# A minibinder against ribosomal protein bL25

A histidine on a β-strand of the large ribosomal subunit protein bL25 from Tolumonas auensis marks the site studied here, which also takes in neighboring strands, loops and a basic helix. A 67-residue minibinder was altered against this site step by step, and each variant was compared with the best design so far, called the reference. All structures and binding effects described here were computed, and none was measured.

Target sequence: MSFTFQTEVRADLGKGASRRLRRAEQVPAILYGAGQEAVSLVLDHNKVITAQQEAAFYSEVLTLVVDGKEVKVKVAAVQRHPVKPKVVHLDFIRA

Starting binder: GPLERIANMNFDELRDYLYELAPKMVKRYPGKTRKVALLTIRDVVNYFDGDAEALRAWMRINIRRIQ

Modelled complex:
Amino acid sequence: MSFTFQTEVRADLGKGASRRLRRAEQVPAILYGAGQEAVSLVLDHNKVITAQQEAAFYSEVLTLVVDGKEVKVKVAAVQRHPVKPKVVHLDFIRA
Amino acid sequence: GPLERIANMNFDELRDYLYELAPKMVKRYPGKTRKVALLTIRDVVNYFDGDAEALRAWMRINIRRIQ
Repeated sequence: MSFTFQTEVRADLGKGASRRLRRAEQVPAILYGAGQEAVSLVLDHNKVITAQQEAAFYSEVLTLVVDGKEVKVKVAAVQRHPVKPKVVHLDFIRA
Repeated sequence: GPLERIANMNFDELRDYLYELAPKMVKRYPGKTRKVALLTIRDVVNYFDGDAEALRAWMRINIRRIQ
């Protein structure tokens, strides 16, 4: 079973942009590994919340769509809000 | 202990302390460069911007993984 997530490449990493992400129900992420430059991404929070209920999300190779291209990845880390059921940040490592 | 260090810090002090832990974060998470760790910390700090209690709570859960 595999998951596919649509992403947007993110250029603005400031406080204002972060506030807009939270209001838009979006989650910041970072894609790295395989000797390539790190890419800051944005994913839909609700799709992440649904997917993270599956053990396979943490164990299997996933697909990210980055600038219209499919990238194979694994989840490397998840940062969660300490109280609310919110994902704060995701690490994806190239598979 | 480590948890007592952050108990009374304000938001800016918590942020600065978290940035001091970045080299340890790199060591504990293979594949994470210092640049990636700093970008991650920036996103976490900006998520909690101005909310010292939430950032502190997040750090209490995660501080053993960093240290």

In the starting model, binder helix 3 lay across the target's strands, with T40 and D43 against that histidine, H89. Binder helix 4 met target Q79 and P82.

## Helix 3 and the loop before it

The first step, Y47→I at the end of binder helix 3, gave a predicted loss in affinity. The tyrosine had rested against target R22, H81 and V88. Isoleucine kept V88 and the backbone hydrogen bond to R22, and reached target P28, but lost the packing against R22 and H81. The ring probably spanned this patch better than a short, branched side chain could.

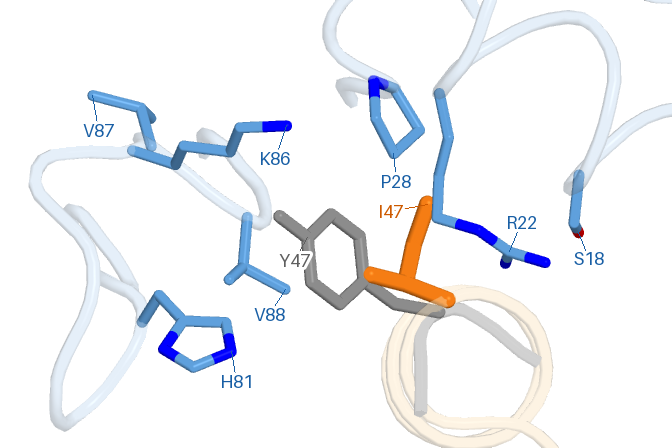
Y47→I, with the old side chain in gray, the new one in orange, and target residues including R22, P28, H81 and V88 in blue. These views use one predicted model apiece and draw its polar contacts as dashes; the text follows the consensus of the predictions, so the two can differ.

The K32→L/Y47→W variant was predicted to bind worse than the reference. In the binder loop, leucine stayed against target Y32 but lost lysine's salt bridge to target D91. Tryptophan retained tyrosine's partners and added target K86. Neither substitution was tried alone, so the loss could not be assigned.

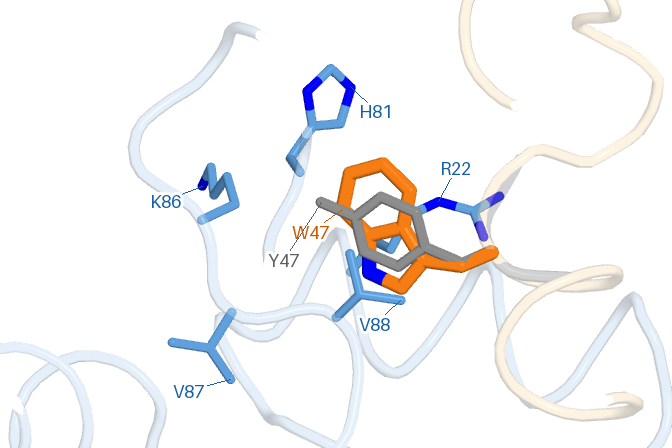
Y47→W beside target R22, H81, K86 and V88.

The computed consequence of V36→W in helix 3 was greatly weakened binding. Valine had nestled against target I30 and Y32, whereas the variant could not be placed reliably on the target. The indole was plausibly too bulky for that space.

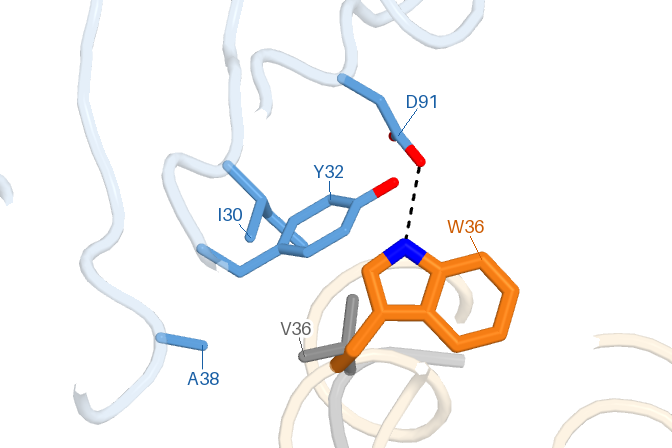
V36→W with target I30, Y32, A38 and D91.

Variant G31→L, in the binder loop, showed a loss in modelled affinity. Glycine had only grazed target Y32, and leucine found no lasting partner. Binder R28 and Y29 gained contacts, while binder K32 lost target Y32 and D91, and binder K35 lost its salt bridge to target E37. Glycine's flexibility may have allowed a loop shape that leucine disfavored.

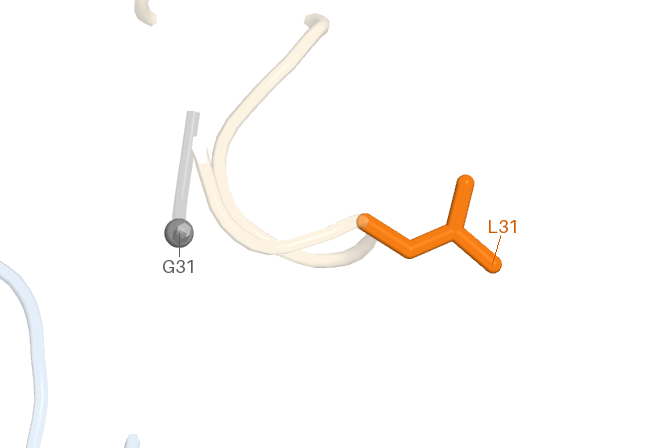
G31→L, with the old binder overlaid on the new pose and no target residue near enough to draw.

Binding of the K32→R variant was predicted to be equivalent to the reference. Arginine, also long and positive, preserved both the packing against target Y32 and the salt bridge to D91. The starting design remained the reference.

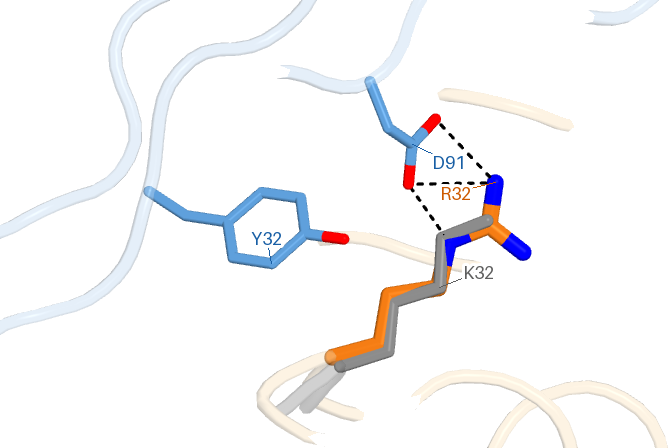
K32→R beside target Y32 and D91.

## The target's strands and binder helix 4

The modelled consequence of T40→V/N62→L was strengthened binding, and this variant became the reference. In helix 3, valine sat against target H89 as the similarly shaped threonine had. In helix 4, asparagine had brushed target Q79, while leucine made no persistent contact. Binder W58 gained a hydrogen bond to Q79, but this step could not separate the two substitutions' effects.

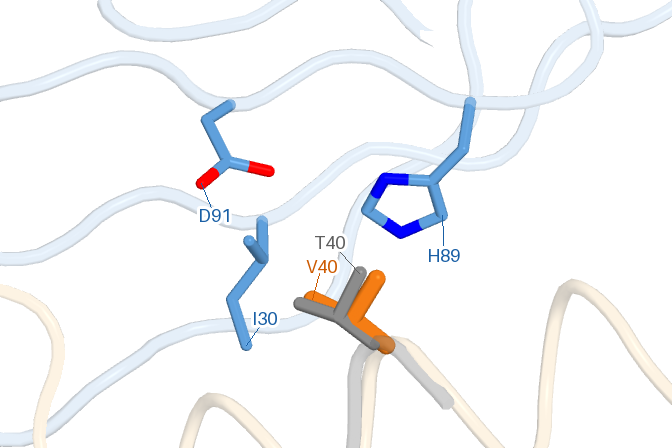
T40→V among target I30, H89 and D91.

Variant L62→F brought a further predicted gain in affinity and was carried forward. Phenylalanine lightly touched target Q79, where leucine had lacked a steady partner. So faint a contact did not readily explain the gain.

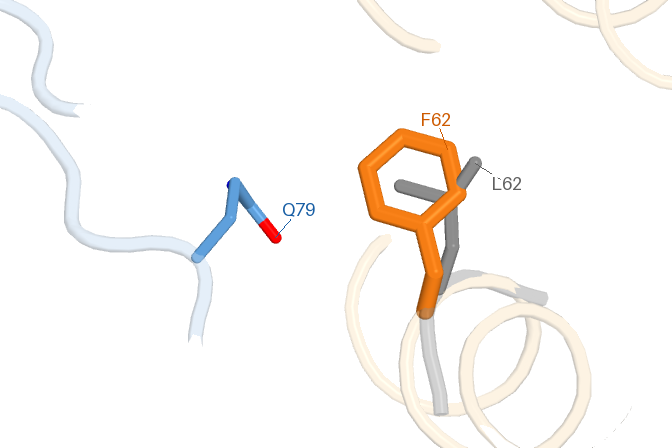
L62→F near target Q79.

The K32→M variant was predicted to bind slightly better and became the reference. Methionine kept the packing against target Y32 without the salt bridge to D91, and binder F62 settled against target Q79. The charge thus appeared dispensable, with a flexible nonpolar chain apparently sufficient against the tyrosine ring.

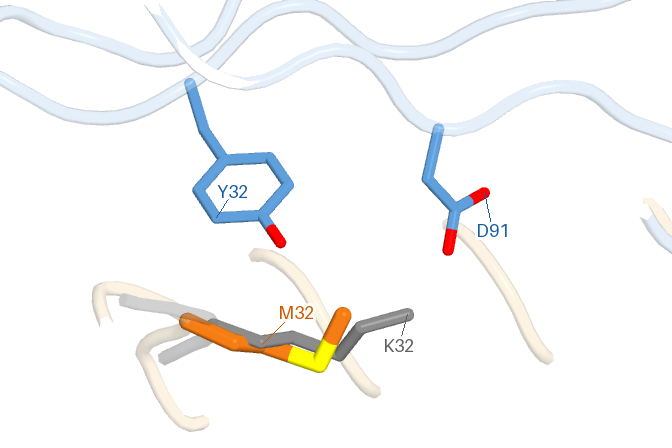
K32→M beside target Y32 and D91.

W58→D in helix 4 resulted in weaker computed binding. Tryptophan had lain against target Q79 and P82 and hydrogen-bonded to Q79, whereas aspartate only skimmed those residues and R80. A small, charged group probably could not replace the broad ring surface against proline.

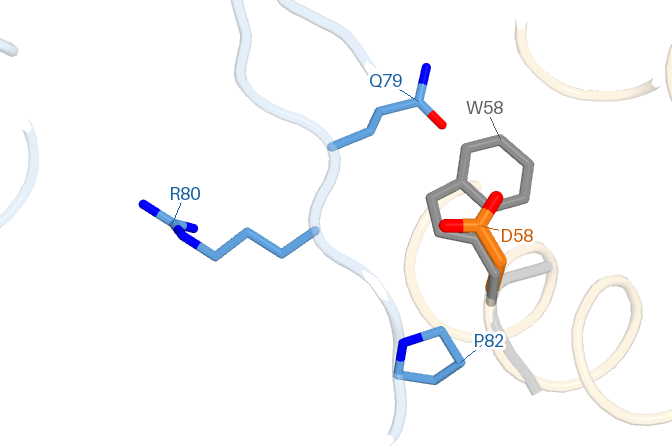
W58→D with target Q79, R80 and P82.

Variant F62→T/R65→N, also in helix 4, gave essentially no change in predicted affinity and was not kept. Threonine reduced the packing against target Q79 to a light touch, and asparagine lost arginine's faint contacts with target V78 and Q79. Despite phenylalanine's earlier gain, a ring at binder position 62 was not essential in this combination.

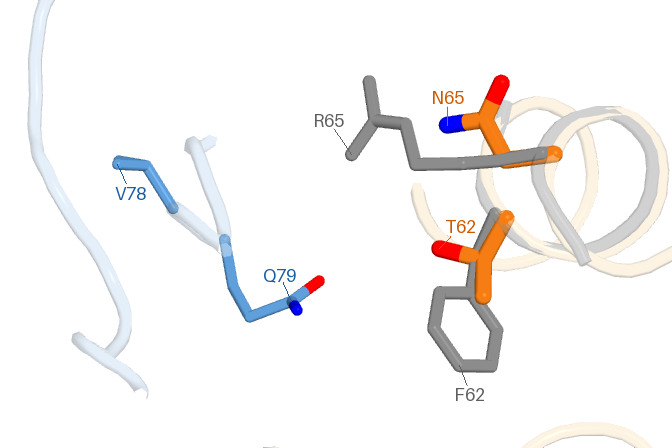
F62→T/R65→N near target V78 and Q79.

The V40→T reversion was computed to bind about as well as the reference, so valine stayed. Threonine kept the packing against target H89 and added hydrogen bonds to H89 and D91. These may only have repaid the cost of taking its hydroxyl out of water. The tie hinted that N62→L had mattered in the earlier pair, although the background had since changed.

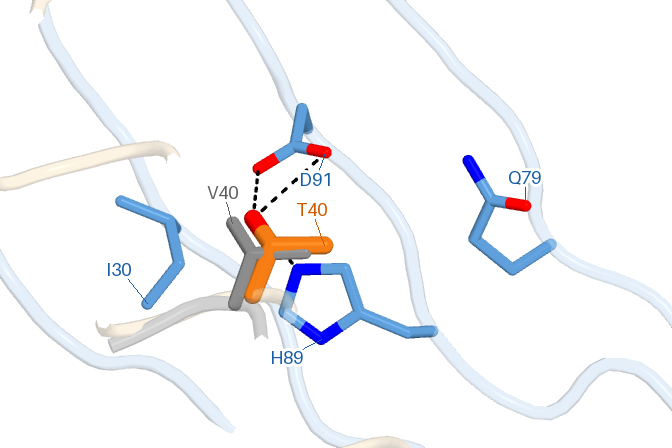
V40→T among target I30, Q79, H89 and D91.

## The target's loops

N46→W in helix 3 preserved predicted binding and was not adopted. In the reference, asparagine had made only glancing contacts, while tryptophan lay against target L13, G14 and K15. Covering more of this loop brought no evident benefit.

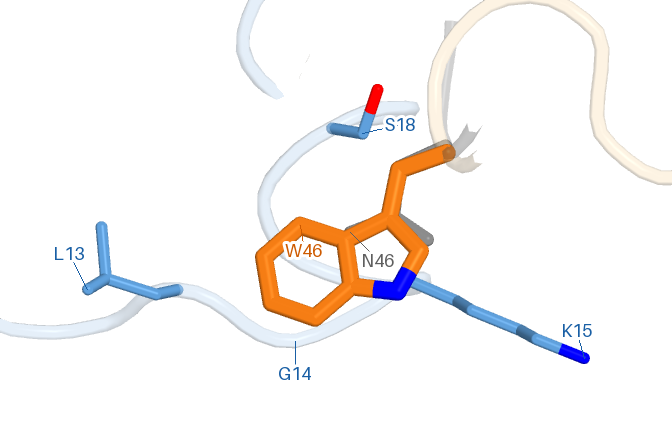
N46→W beside target L13, G14, K15 and S18.

Variant A57→W in helix 4 left modelled affinity about the same, and alanine was retained. Tryptophan kept alanine's contact with target P82 and extended to V83, suggesting room for bulk but little need for it.

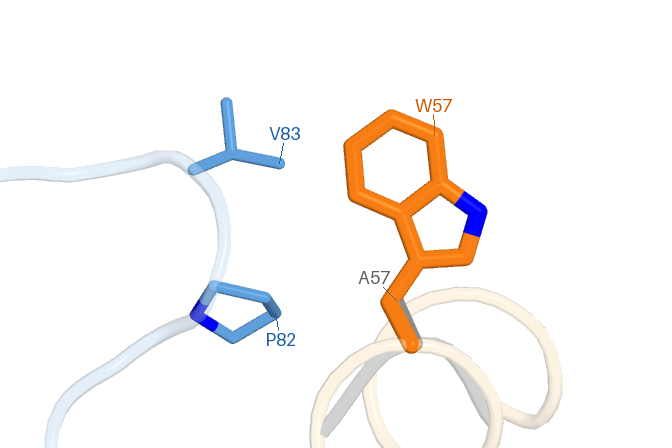
A57→W beside target P82 and V83.

The R42→Q variant in helix 3 was predicted to bind better and became the reference. Arginine had scarcely reached target L13, whereas glutamine hydrogen-bonded to its backbone. Binder N46 also regained a backbone hydrogen bond to target R22. The gain could have reflected these bonds or the removal of a positive charge from a region containing target R10 and K15.

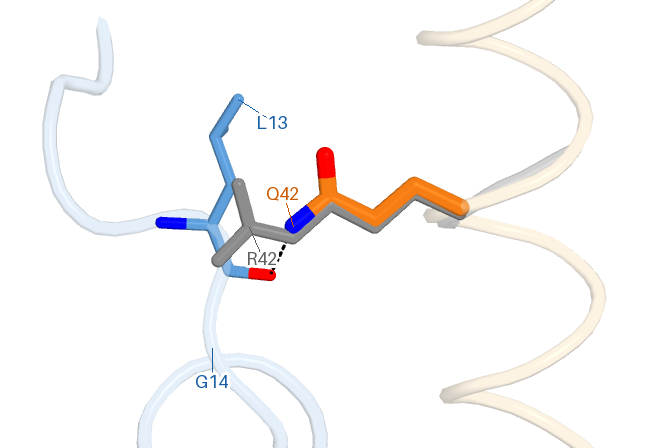
R42→Q beside target L13 and G14.

## The middle of helix 3 and the tip of helix 4

V40→T/R65→E resulted in preserved binding in the prediction, and the reference stood. Threonine again added hydrogen bonds to target H89 and D91, while glutamate gave up arginine's marginal contacts with target V78 and Q79. This fitted the earlier tolerance at both binder positions.

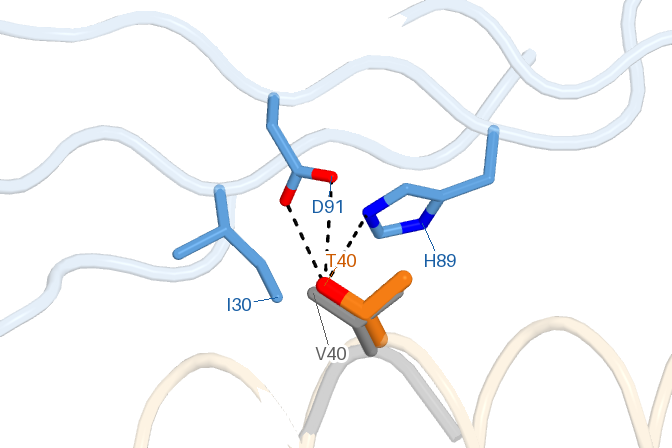
V40→T with target I30, H89 and D91.

Variant Q42→L showed no appreciable change in computed affinity and was not kept. Leucine replaced the hydrogen bond to the backbone of target L13 with packing against that residue. Since both neutral side chains served, shedding arginine's charge or length seemed a likelier source of the earlier gain than that particular bond.

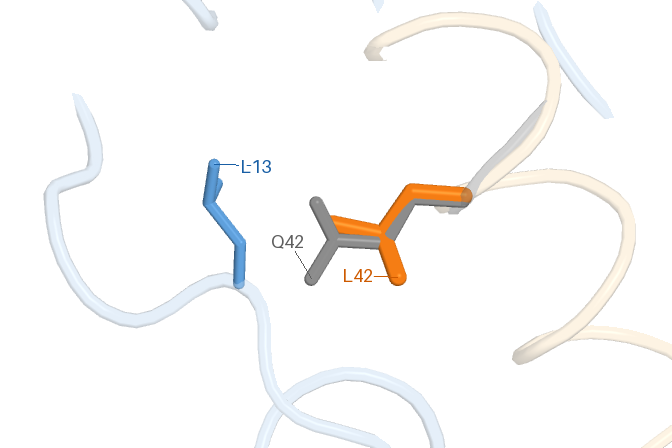
Q42→L beside target L13.

The L39→I/D43→Q variant was predicted to match the reference, which was retained. Isoleucine kept leucine's contact with target I30. Glutamine exchanged aspartate's salt bridge to target R10 for a hydrogen bond and added another to the backbone of target L13. It stayed against target H89 but lost the hydrogen bond there and the contact with P28. These gains and losses may have offset one another.

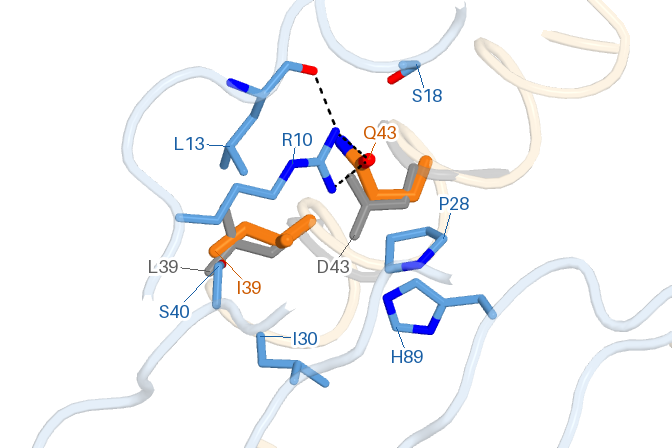
L39→I/D43→Q with target residues including R10, L13, P28, I30 and H89.

## The interface as a whole

The best design carried K32→M/T40→V/R42→Q/N62→F. It was predicted to bind far better than the start, and its interface was modelled with confidence.

Final binder: GPLERIANMNFDELRDYLYELAPKMVKRYPGMTRKVALLVIQDVVNYFDGDAEALRAWMRIFIRRIQ

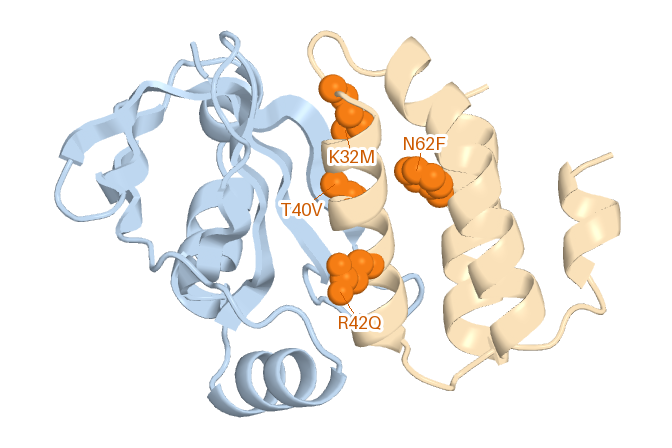
The final complex, with the target in pale blue, the binder in pale orange and the substituted side chains as orange spheres.

The predictions favored an interface carried by binder helix 3, with compact V36 against target I30 and Y32, an aliphatic residue at 39, and valine or threonine at 40 against target H89. They also favored a neutral residue at 42 beside target L13, and accepted either aspartate or glutamine at 43 as a partner for target R10. Binder Y47 supplied an aromatic surface for target R22, H81 and V88, as binder W58 did for target Q79 and P82. Methionine was slightly preferred at binder position 32, and phenylalanine did better than leucine at 62.

The changes to avoid, by these predictions, were great bulk at binder position 36, leucine in place of the loop glycine at 31, and small replacements for the rings at 47 and 58. Extra bulk at 46 or 57 added contacts without improving expected binding.